The target was a sulfotransferase family protein from Nocardiopsaceae. Its site combined an exposed strand, a neighbouring helix and loops rich in arginine, and the binder was a 92-residue miniprotein. All structures and outcomes here were computed, and none was checked by experiment.

Target sequence: MVRRVFVLCTGRCGSVTLARALQAHVLSHTVGHESRAHLIGPGRLDYPEGHVEVDNRLSWFLGELGKRFGDEPTYVHLTRDPEQVAASYARRYGVRAGIAPAYASGIIRARSPRTDAERLAAARAYVRTVTANIEAFLADKTRVVHMGIAAPEPGLSRLWDLAELSGDRLAAADALEQRHNAS

Starting binder: VELVELDDDGEPTAPPEGARELDEMVAAVTADGGVQLFQVRRRSADADDADDYELIPAFYFAPDSDDDDYAKRPGETPEERVERIVELLAAL

Modelled complex:
């Protein structure tokens, strides 16, 4: 019985670092980061059994994710200090097709923020909204891990147990701690 | 890192012989100019030829990725970008 794992986050939470650490050291599961993000249509969520997916954009597919997989997966809510996430998004506001500007103009229908303060406010709104949606989705799930990227060891250990991961957990933990501490 | 071709549906062909070793990743350039990495997975412990392996989508990087480290750079070929992305991932 090799259940799926979905790592949900706002983005800017160390998702590439986590995915790479798991990919290098987990034997039981394949590991992806945004691995199907370019697909349109039903294939977008066709994740196989025994797969770990880290993809912040899944936060915009929670209804369909729940319909397809329900309570079968282990779910991870990966977080970082929300002010640090917002600051990271605000510094990257000019990125073409970035998710924060798309949210502000396409969902909120606001004009482009012109100042650093306006960009930070828009980023805070994004982080707050997506976090609330993830937590609402997870409220009725039985296998849920909360993992903070600044101190990932307790969440990583719980993930290993709940998802029955195999491989080198200590090496994965070391990779996460070294990357975080080096910044 | 070895490159693979994608079919008209965006699915990879069989892995190259040099990529059949454990923990190998292969790369493709998608039709939209992004970089898709795949993890090579054995179908069984007795895997011996190309039909015994599959490619599982792993990492995807759009040409205009919102991560500055991974976004395409001016004048960079797709092959150069693949090599740079692989180096960045190896450093994690």
């Amino acid at each position: 019985m090799v259940r799926r794992v979905f790592v949900l986050c706002t983005g800017r939470c160390g998702s590439v670092t986590l995915a790479r650490a798991l990919q290098a050291h987990v034997l039981s599961h394949t590991v992806g980061h945004e691995s199907r993000a370019h697909l349109i249509g039903p294939g977008r969520l066709d994740y196989p059994e025994g797969h770990v997916e880290v993809d912040n954009r899944l936060s915009w597919f929670l209804g369909e994710l729940g319909k397809r997989f329900g309570d079968e997966p282990t779910y991870v809510h990966l977080t970082r200090d929300p002010e640090q996430v917002a600051a990271s998004y605000a510094r990257r506001y000019g990125v073409r097709a970035g998710i924060a500007p798309a949210y502000a103009s396409g969902i909120i229908r606001a004009r482009s923020p012109r100042t650093d303060a306006e960009r930070l406010a828009a980023a805070r709104a994004y982080v707050r909204t997506v976090t609330a949606n993830i937590e609402a989705f997870l409220a009725d799930k039985t296998r849920v891990v909360h993992m903070g990227i600044a101190a990932p060891e307790p969440g990583l250990s719980r993930l290993w147990d709940l998802a029955e991961l195999s491989g080198d957990r200590l090496a994965a933990a070391d990779a996460l701690e070294q990357r975080h501490n080096a910044s | 890192v070895e490159l693979v071709e994608l079919d008209d549906d965006g699915e990879p062909t069989a892995p190259p012989e040099g990529a059949r070793e454990l923990d190998e990743m292969v790369a493709a350039v998608t039709a939209d100019g992004g970089v898709q990495l795949f993890q090579v997975r054995r179908r069984s412990a007795d895997a011996d030829d190309a039909d015994d392996y599959e490619l599982i989508p792993a990492f995807y990087f759009a040409p205009d990725s919102d991560d500055d480290d991974y976004a395409k750079r001016p004048g960079e070929t797709p092959e150069e970008r693949v090599e740079r992305i692989v180096e960045l991932l190896a450093a994690l």

The binder's third strand paired with the target's strand through backbone hydrogen bonds from A58 and Y60 to target H33. Each variant was built on, and compared with, the best design so far, called the reference. Replaced residues were always the binder's.

The first variant, E24->G/V29->I/A45->P, altered residues with no steady hold on the target. It was predicted to outperform the starting binder and became the reference. The new residues made no lasting contact either, but binder R41 gained a hydrogen bond to the backbone of target E49, and binder D66 a salt bridge with target R57. The benefit was probably indirect.

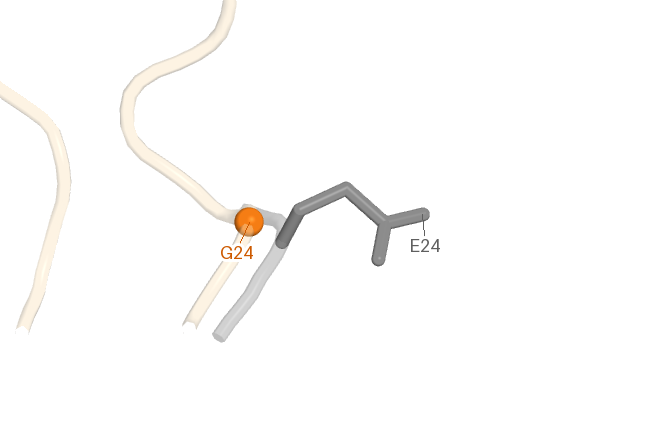
E24->G, with no target residue near enough to draw; close-ups show old side chains in gray, new ones in orange and target residues in blue. Dashes in these pictures mark polar contacts in a single prediction; the text follows the consensus of the predictions, so the two can differ.

In R41->W/D67->Y, the arginine had rested on target T30 and bonded to the target E49 backbone, while the aspartate had grazed target R12 and R92. Predicted binding was far worse, and the variant was dropped. No reliable pose emerged. Tryptophan may have lacked arginine's flexible reach, though the tyrosine could also have been responsible.

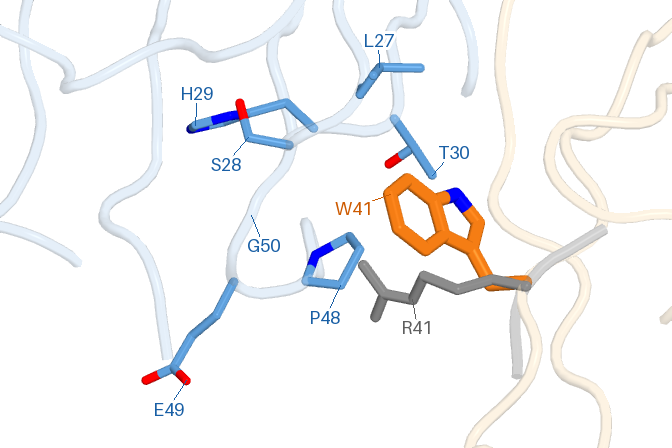
R41->W, overlaid on the reference pose, near target T30, P48 and E49.

L22->N/F59->L/L89->P replaced a leucine brushing target L27, a phenylalanine lying against target A19, R20, Q23 and H33, and a helical leucine whose backbone bonded to target R20. The computed effect was strongly unfavorable. L59 reached only target R20 and H33, P89 hardly met target R20, and N22 had no steady partner. Leucine probably covered too little of the ring's patch, and proline may have distorted the helix.

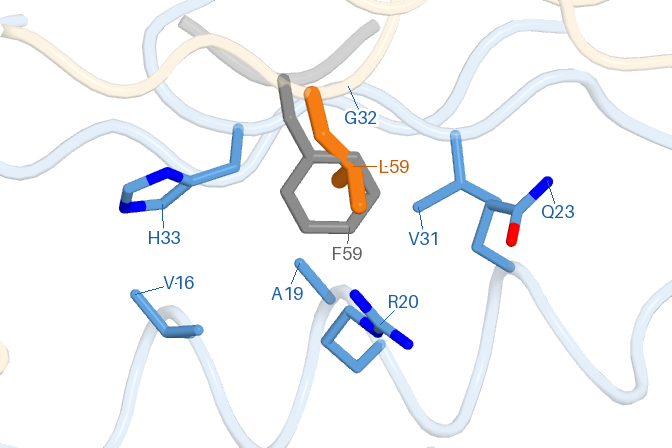
F59->L among target A19, R20, Q23 and H33.

M25->Q/V40->L exchanged a methionine touching target Q23 and a valine with no steady contact. In silico, affinity improved, and this became the reference. Neither new residue held the target, but binder Q39 now leaned on target Q23, perhaps taking over the methionine's role.

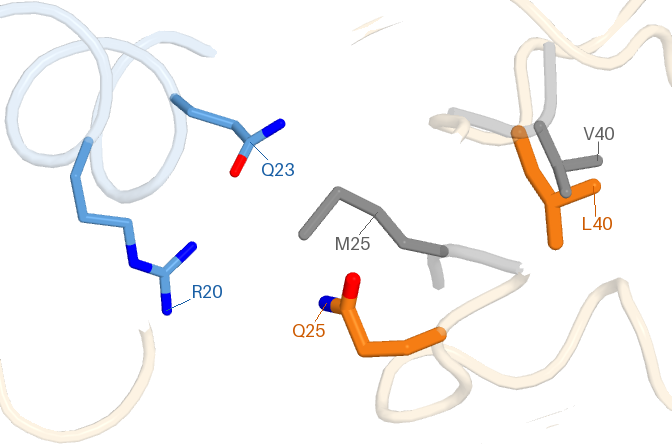
M25->Q/V40->L, with target R20 and Q23.

A58->F/L89->D changed residues that bonded through their backbones, to target H33 and R20 respectively. The pair was expected to lower affinity sharply, and no credible complex was found. A large ring may have crowded the paired strands, or aspartate, a poor helix former, may have unsettled the binder's helix.

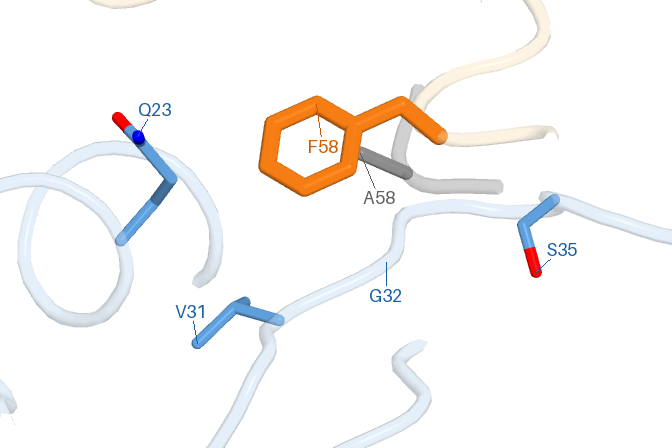
A58->F near target Q23, V31, G32 and S35.

R41->N/F59->R replaced the arginine spanning target T30 and E49, and the ring between the target's helix and H33. In the model, this severely compromised binding, leaving no dependable pose. Asparagine was probably too short, while the new arginine would have brought positive charge close to target R20.

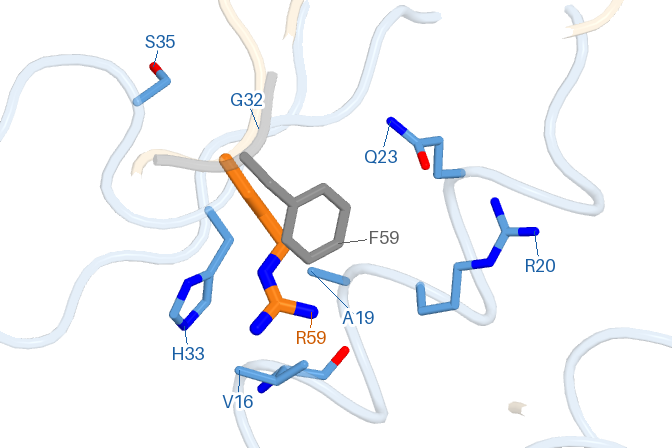
R41->N/F59->R is represented by F59->R, overlaid on the reference pose near target A19, R20, Q23 and H33.

In D32->E/S65->Q, the aspartate had skimmed target H38, and the serine target R92 and V95. The variant roughly matched the reference in predicted binding and was not kept. E32 settled against target H38, and Q65 brushed target E34 and R92. Binder D66 gained contact with target V95 but lost its backbone bond to target R12, so small changes may have cancelled.

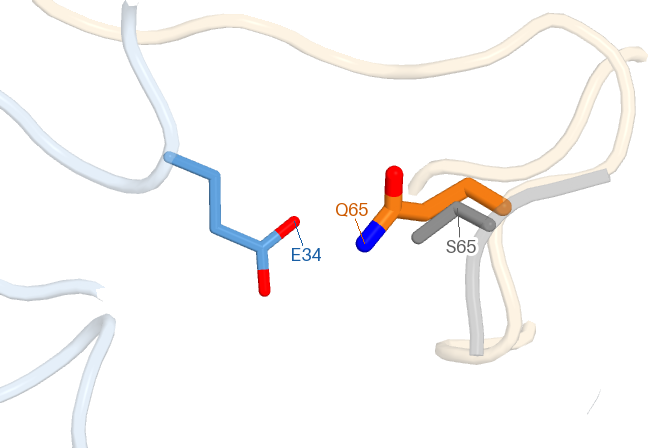
S65->Q beside target E34.

L40->P/E87->R involved a strand residue and a helix residue, neither in steady contact with the target. The prediction was no real gain or loss, so the reference stayed. Both positions remained out of contact, which may explain the tolerance, although binder Q39 slipped off target Q23.

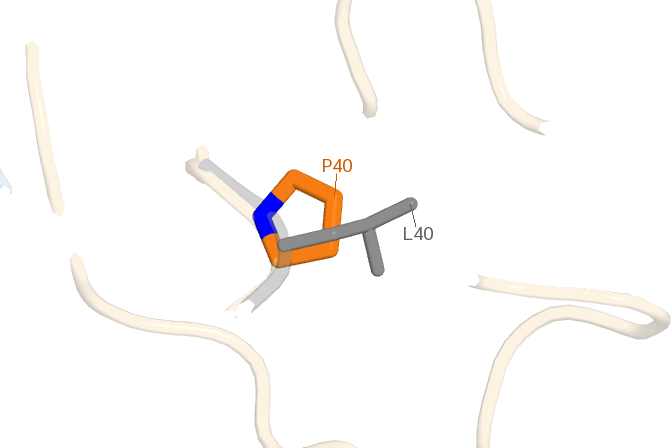
L40->P, with no target residue near enough to draw.

T30->H/L89->Q replaced a threonine resting on target H38 and the leucine whose backbone bonded to target R20. The modelled effect was unfavorable. H30 kept its partner, while Q89 touched target R20 without the backbone bond. The salt bridge from binder D66 to target R57 and the contact of binder L92 with target R179 also disappeared, suggesting a loosening beyond the edited positions.

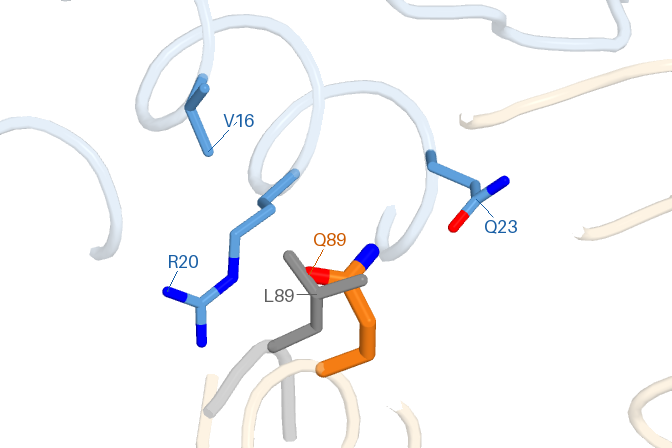
L89->Q near target V16, R20 and Q23.

In Y60->Q/F61->Y, the tyrosine had paired with target H33 and covered target S35 and H38, while the phenylalanine had no steady contact. Computed affinity declined steeply. Q60 kept the pairing and added hydrogen bonds to target H38 and the target E34 backbone, and Y61 grazed target V16. However, the pose shifted and binder Q39 lost its hold on target Q23, T30 and V31. New polar bonds apparently could not make up for the ring and the original seating.

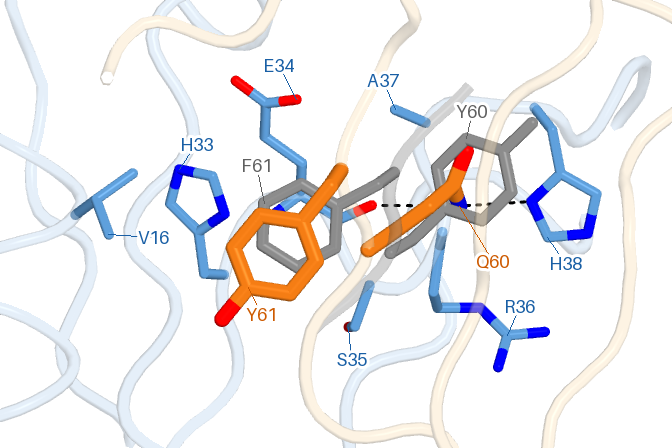
Y60->Q/F61->Y, with target V16, H33, E34, S35 and H38.

E2->L/P63->R changed loop residues that made no lasting contact with the target. In silico, the pair was expected to raise affinity, and it was carried forward as the reference. Neither new residue engaged the target, so the contacts did not explain the gain.

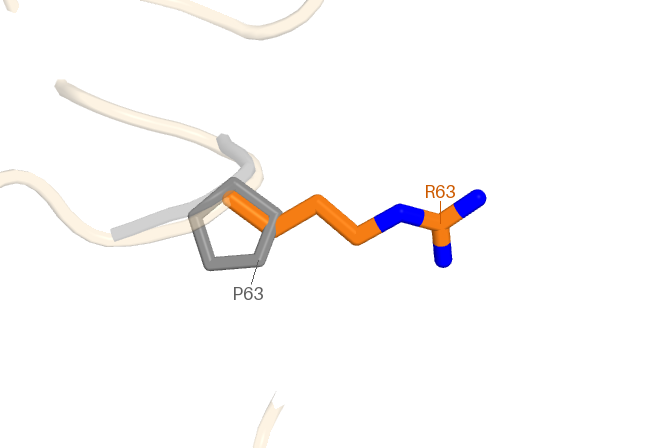
P63->R, with no target residue near enough to draw.

Q36->N/F59->L/D68->N altered a glutamine skimming target S35 and H38, the ring on the target's helix, and an aspartate salt-bridged to target R92. Modelled binding suffered badly. N36 behaved as before, but L59 held only target Q23, and neutral N68 scarcely reached target R92. Binder Y70 also left target V16. Reduced packing and the missing charge were both plausible causes.

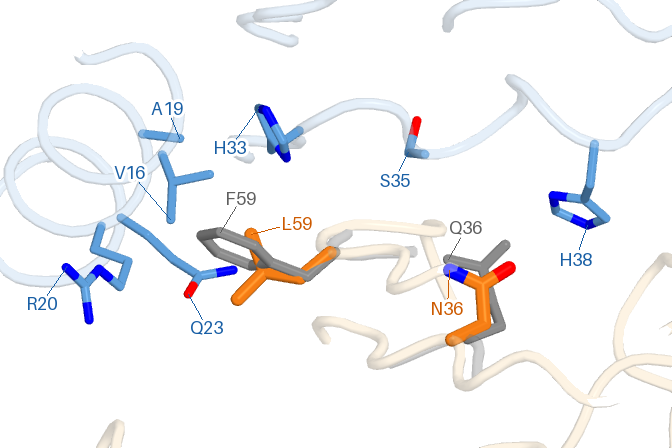
F59->L/Q36->N, with target A19, R20, Q23, H33, S35 and H38.

E11->W/Q36->L/F59->Q replaced a glutamate salt-bridged to target R36, along with the same glutamine and phenylalanine. This binder was predicted to fall far short of the reference and had no convincing pose. Tryptophan could not supply the charge, and glutamine probably substituted poorly for a broad nonpolar ring.

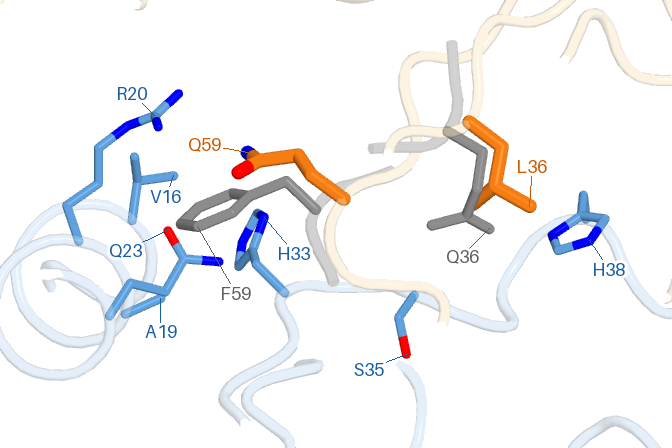
F59->Q/Q36->L near target A19, R20, Q23, H33, S35 and H38.

R41->Y/D67->Y changed the arginine bound to target T30 and E49, and an aspartate just brushing target R12. Predicted binding was much worse, again without a trustworthy pose, and the variant was dropped. Both aromatic replacements of R41 had come with D67->Y, so the effects could not be separated, though the asparagine variant also suggested a need for arginine.

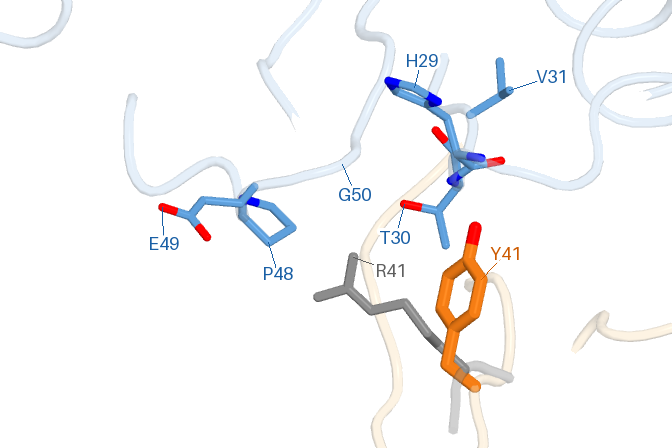
R41->Y, overlaid on the reference pose, near target T30, P48 and E49.

In Q39->H/Y60->S/D68->W, the glutamine had touched target Q23 and T30 and bonded to the target V31 backbone. The tyrosine had covered target S35 and H38, and the aspartate had paired with target R92. The computed effect was highly unfavorable. H39 lost target Q23, and W68 made no salt bridge. S60 kept the strand pairing and bonded to the target E34 backbone but gave up the ring's packing. Binder R41 and I56 also left target T30, so the damage was probably spread across the site.

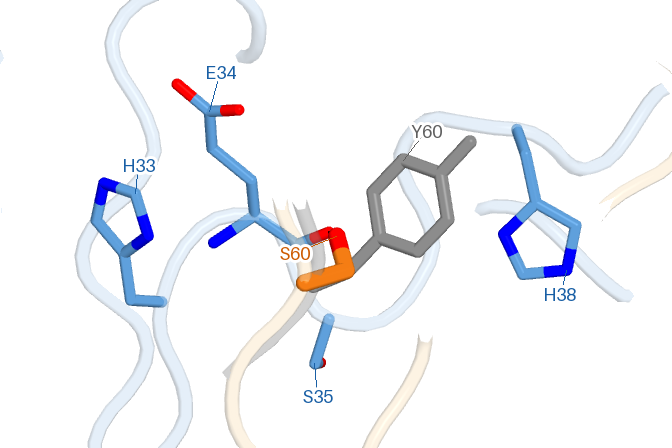
Y60->S beside target H33, E34, S35 and H38.

D32->Q/Q36->H replaced residues that lightly touched target H38 and, for the glutamine, target S35. Affinity declined in silico. Q32 still only grazed target H38, and H36 bonded to the target S35 backbone. Binder T30 came off target H38 and binder I56 off target P48, losses that may have outweighed the new bond.

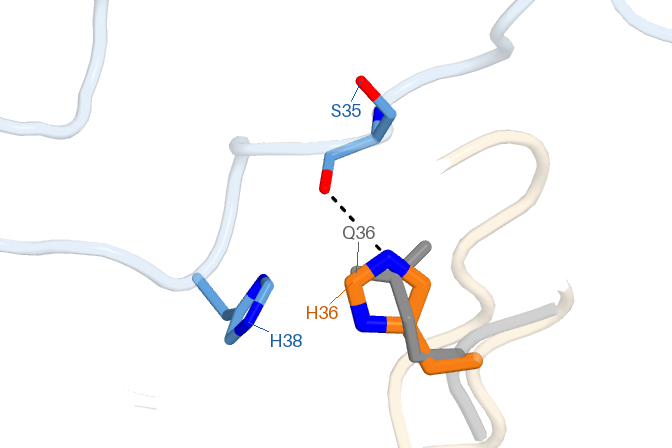
Q36->H beside target S35 and H38.

D9->N/I56->V changed an aspartate grazing target L39 and an isoleucine lying on target T30 and P48. Affinity was expected to stay about level, and the reference was retained. N9 had no steady contact, and the shorter V56 kept only target T30, suggesting that reaching P48 mattered little.

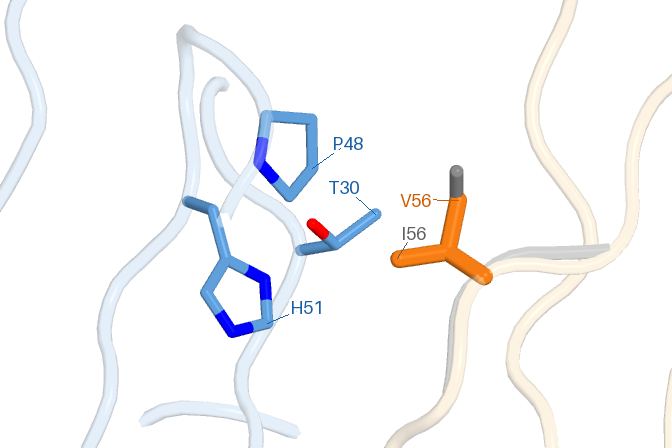
I56->V near target T30, P48 and H51.

In D64->A/L89->Q/L92->V, the aspartate had brushed target V95 and R96, L89 had bonded to target R20, and L92 had rested on target R20 and R179. The model indicated weaker binding. A64 only skimmed target R96, Q89 still hydrogen-bonded to target R20, and V92 no longer reached target R179. Binder D66 traded its bonds to target R12 and R57 for a salt bridge with R12, and binder D68 lost its bridge to target R92. The thinner grip on these arginines probably contributed.

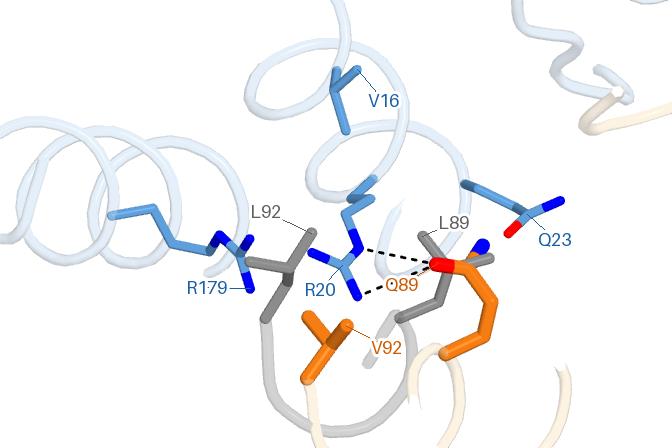
L92->V/L89->Q, with target V16, R20, Q23 and R179.

The best design overall was the reference established by E2->L/P63->R, which also carried E24->G/V29->I/A45->P and M25->Q/V40->L. It was predicted to bind far better than the start, with a confidently modelled interface, although none of the new residues touched the target steadily.

Final binder: VLLVELDDDGEPTAPPEGARELDGQVAAITADGGVQLFQLRRRSPDADDADDYELIPAFYFARDSDDDDYAKRPGETPEERVERIVELLAAL

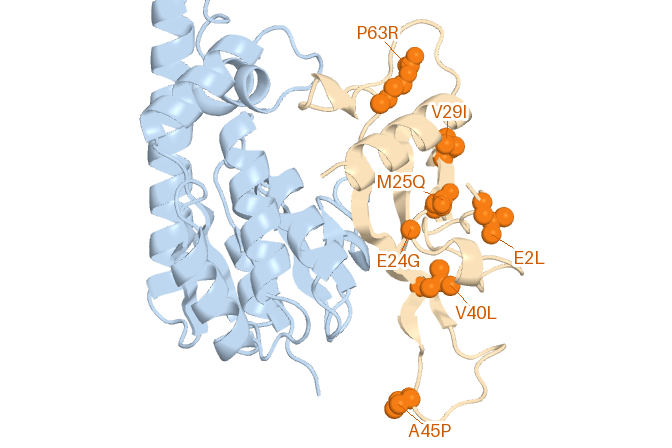
The final complex, with the target pale blue, the binder pale orange and side chains differing from the start as orange spheres.

Because replacements always came in groups, preferences at single positions remained inferences. The predictions favored a binder strand paired with target H33, with small A58 and aromatic rings at F59, against the target's helix, and Y60, over target S35 and H38. Beside it, they favored the long polar side chains of binder Q39 and R41, reaching the backbones of target V31 and E49, and a branched nonpolar residue at binder position 56, on target T30.

Around this core, they favored acidic binder residues E11, D66 and D68 facing target R36, R57 and R92 respectively, and binder leucines L89 and L92 by target R20. They disfavored variants that removed either ring, replaced binder R41 or L89, added bulk at binder A58 or removed those salt bridges, even when new hydrogen bonds formed. The predicted gains came from changes around the main contacts that left those contacts intact.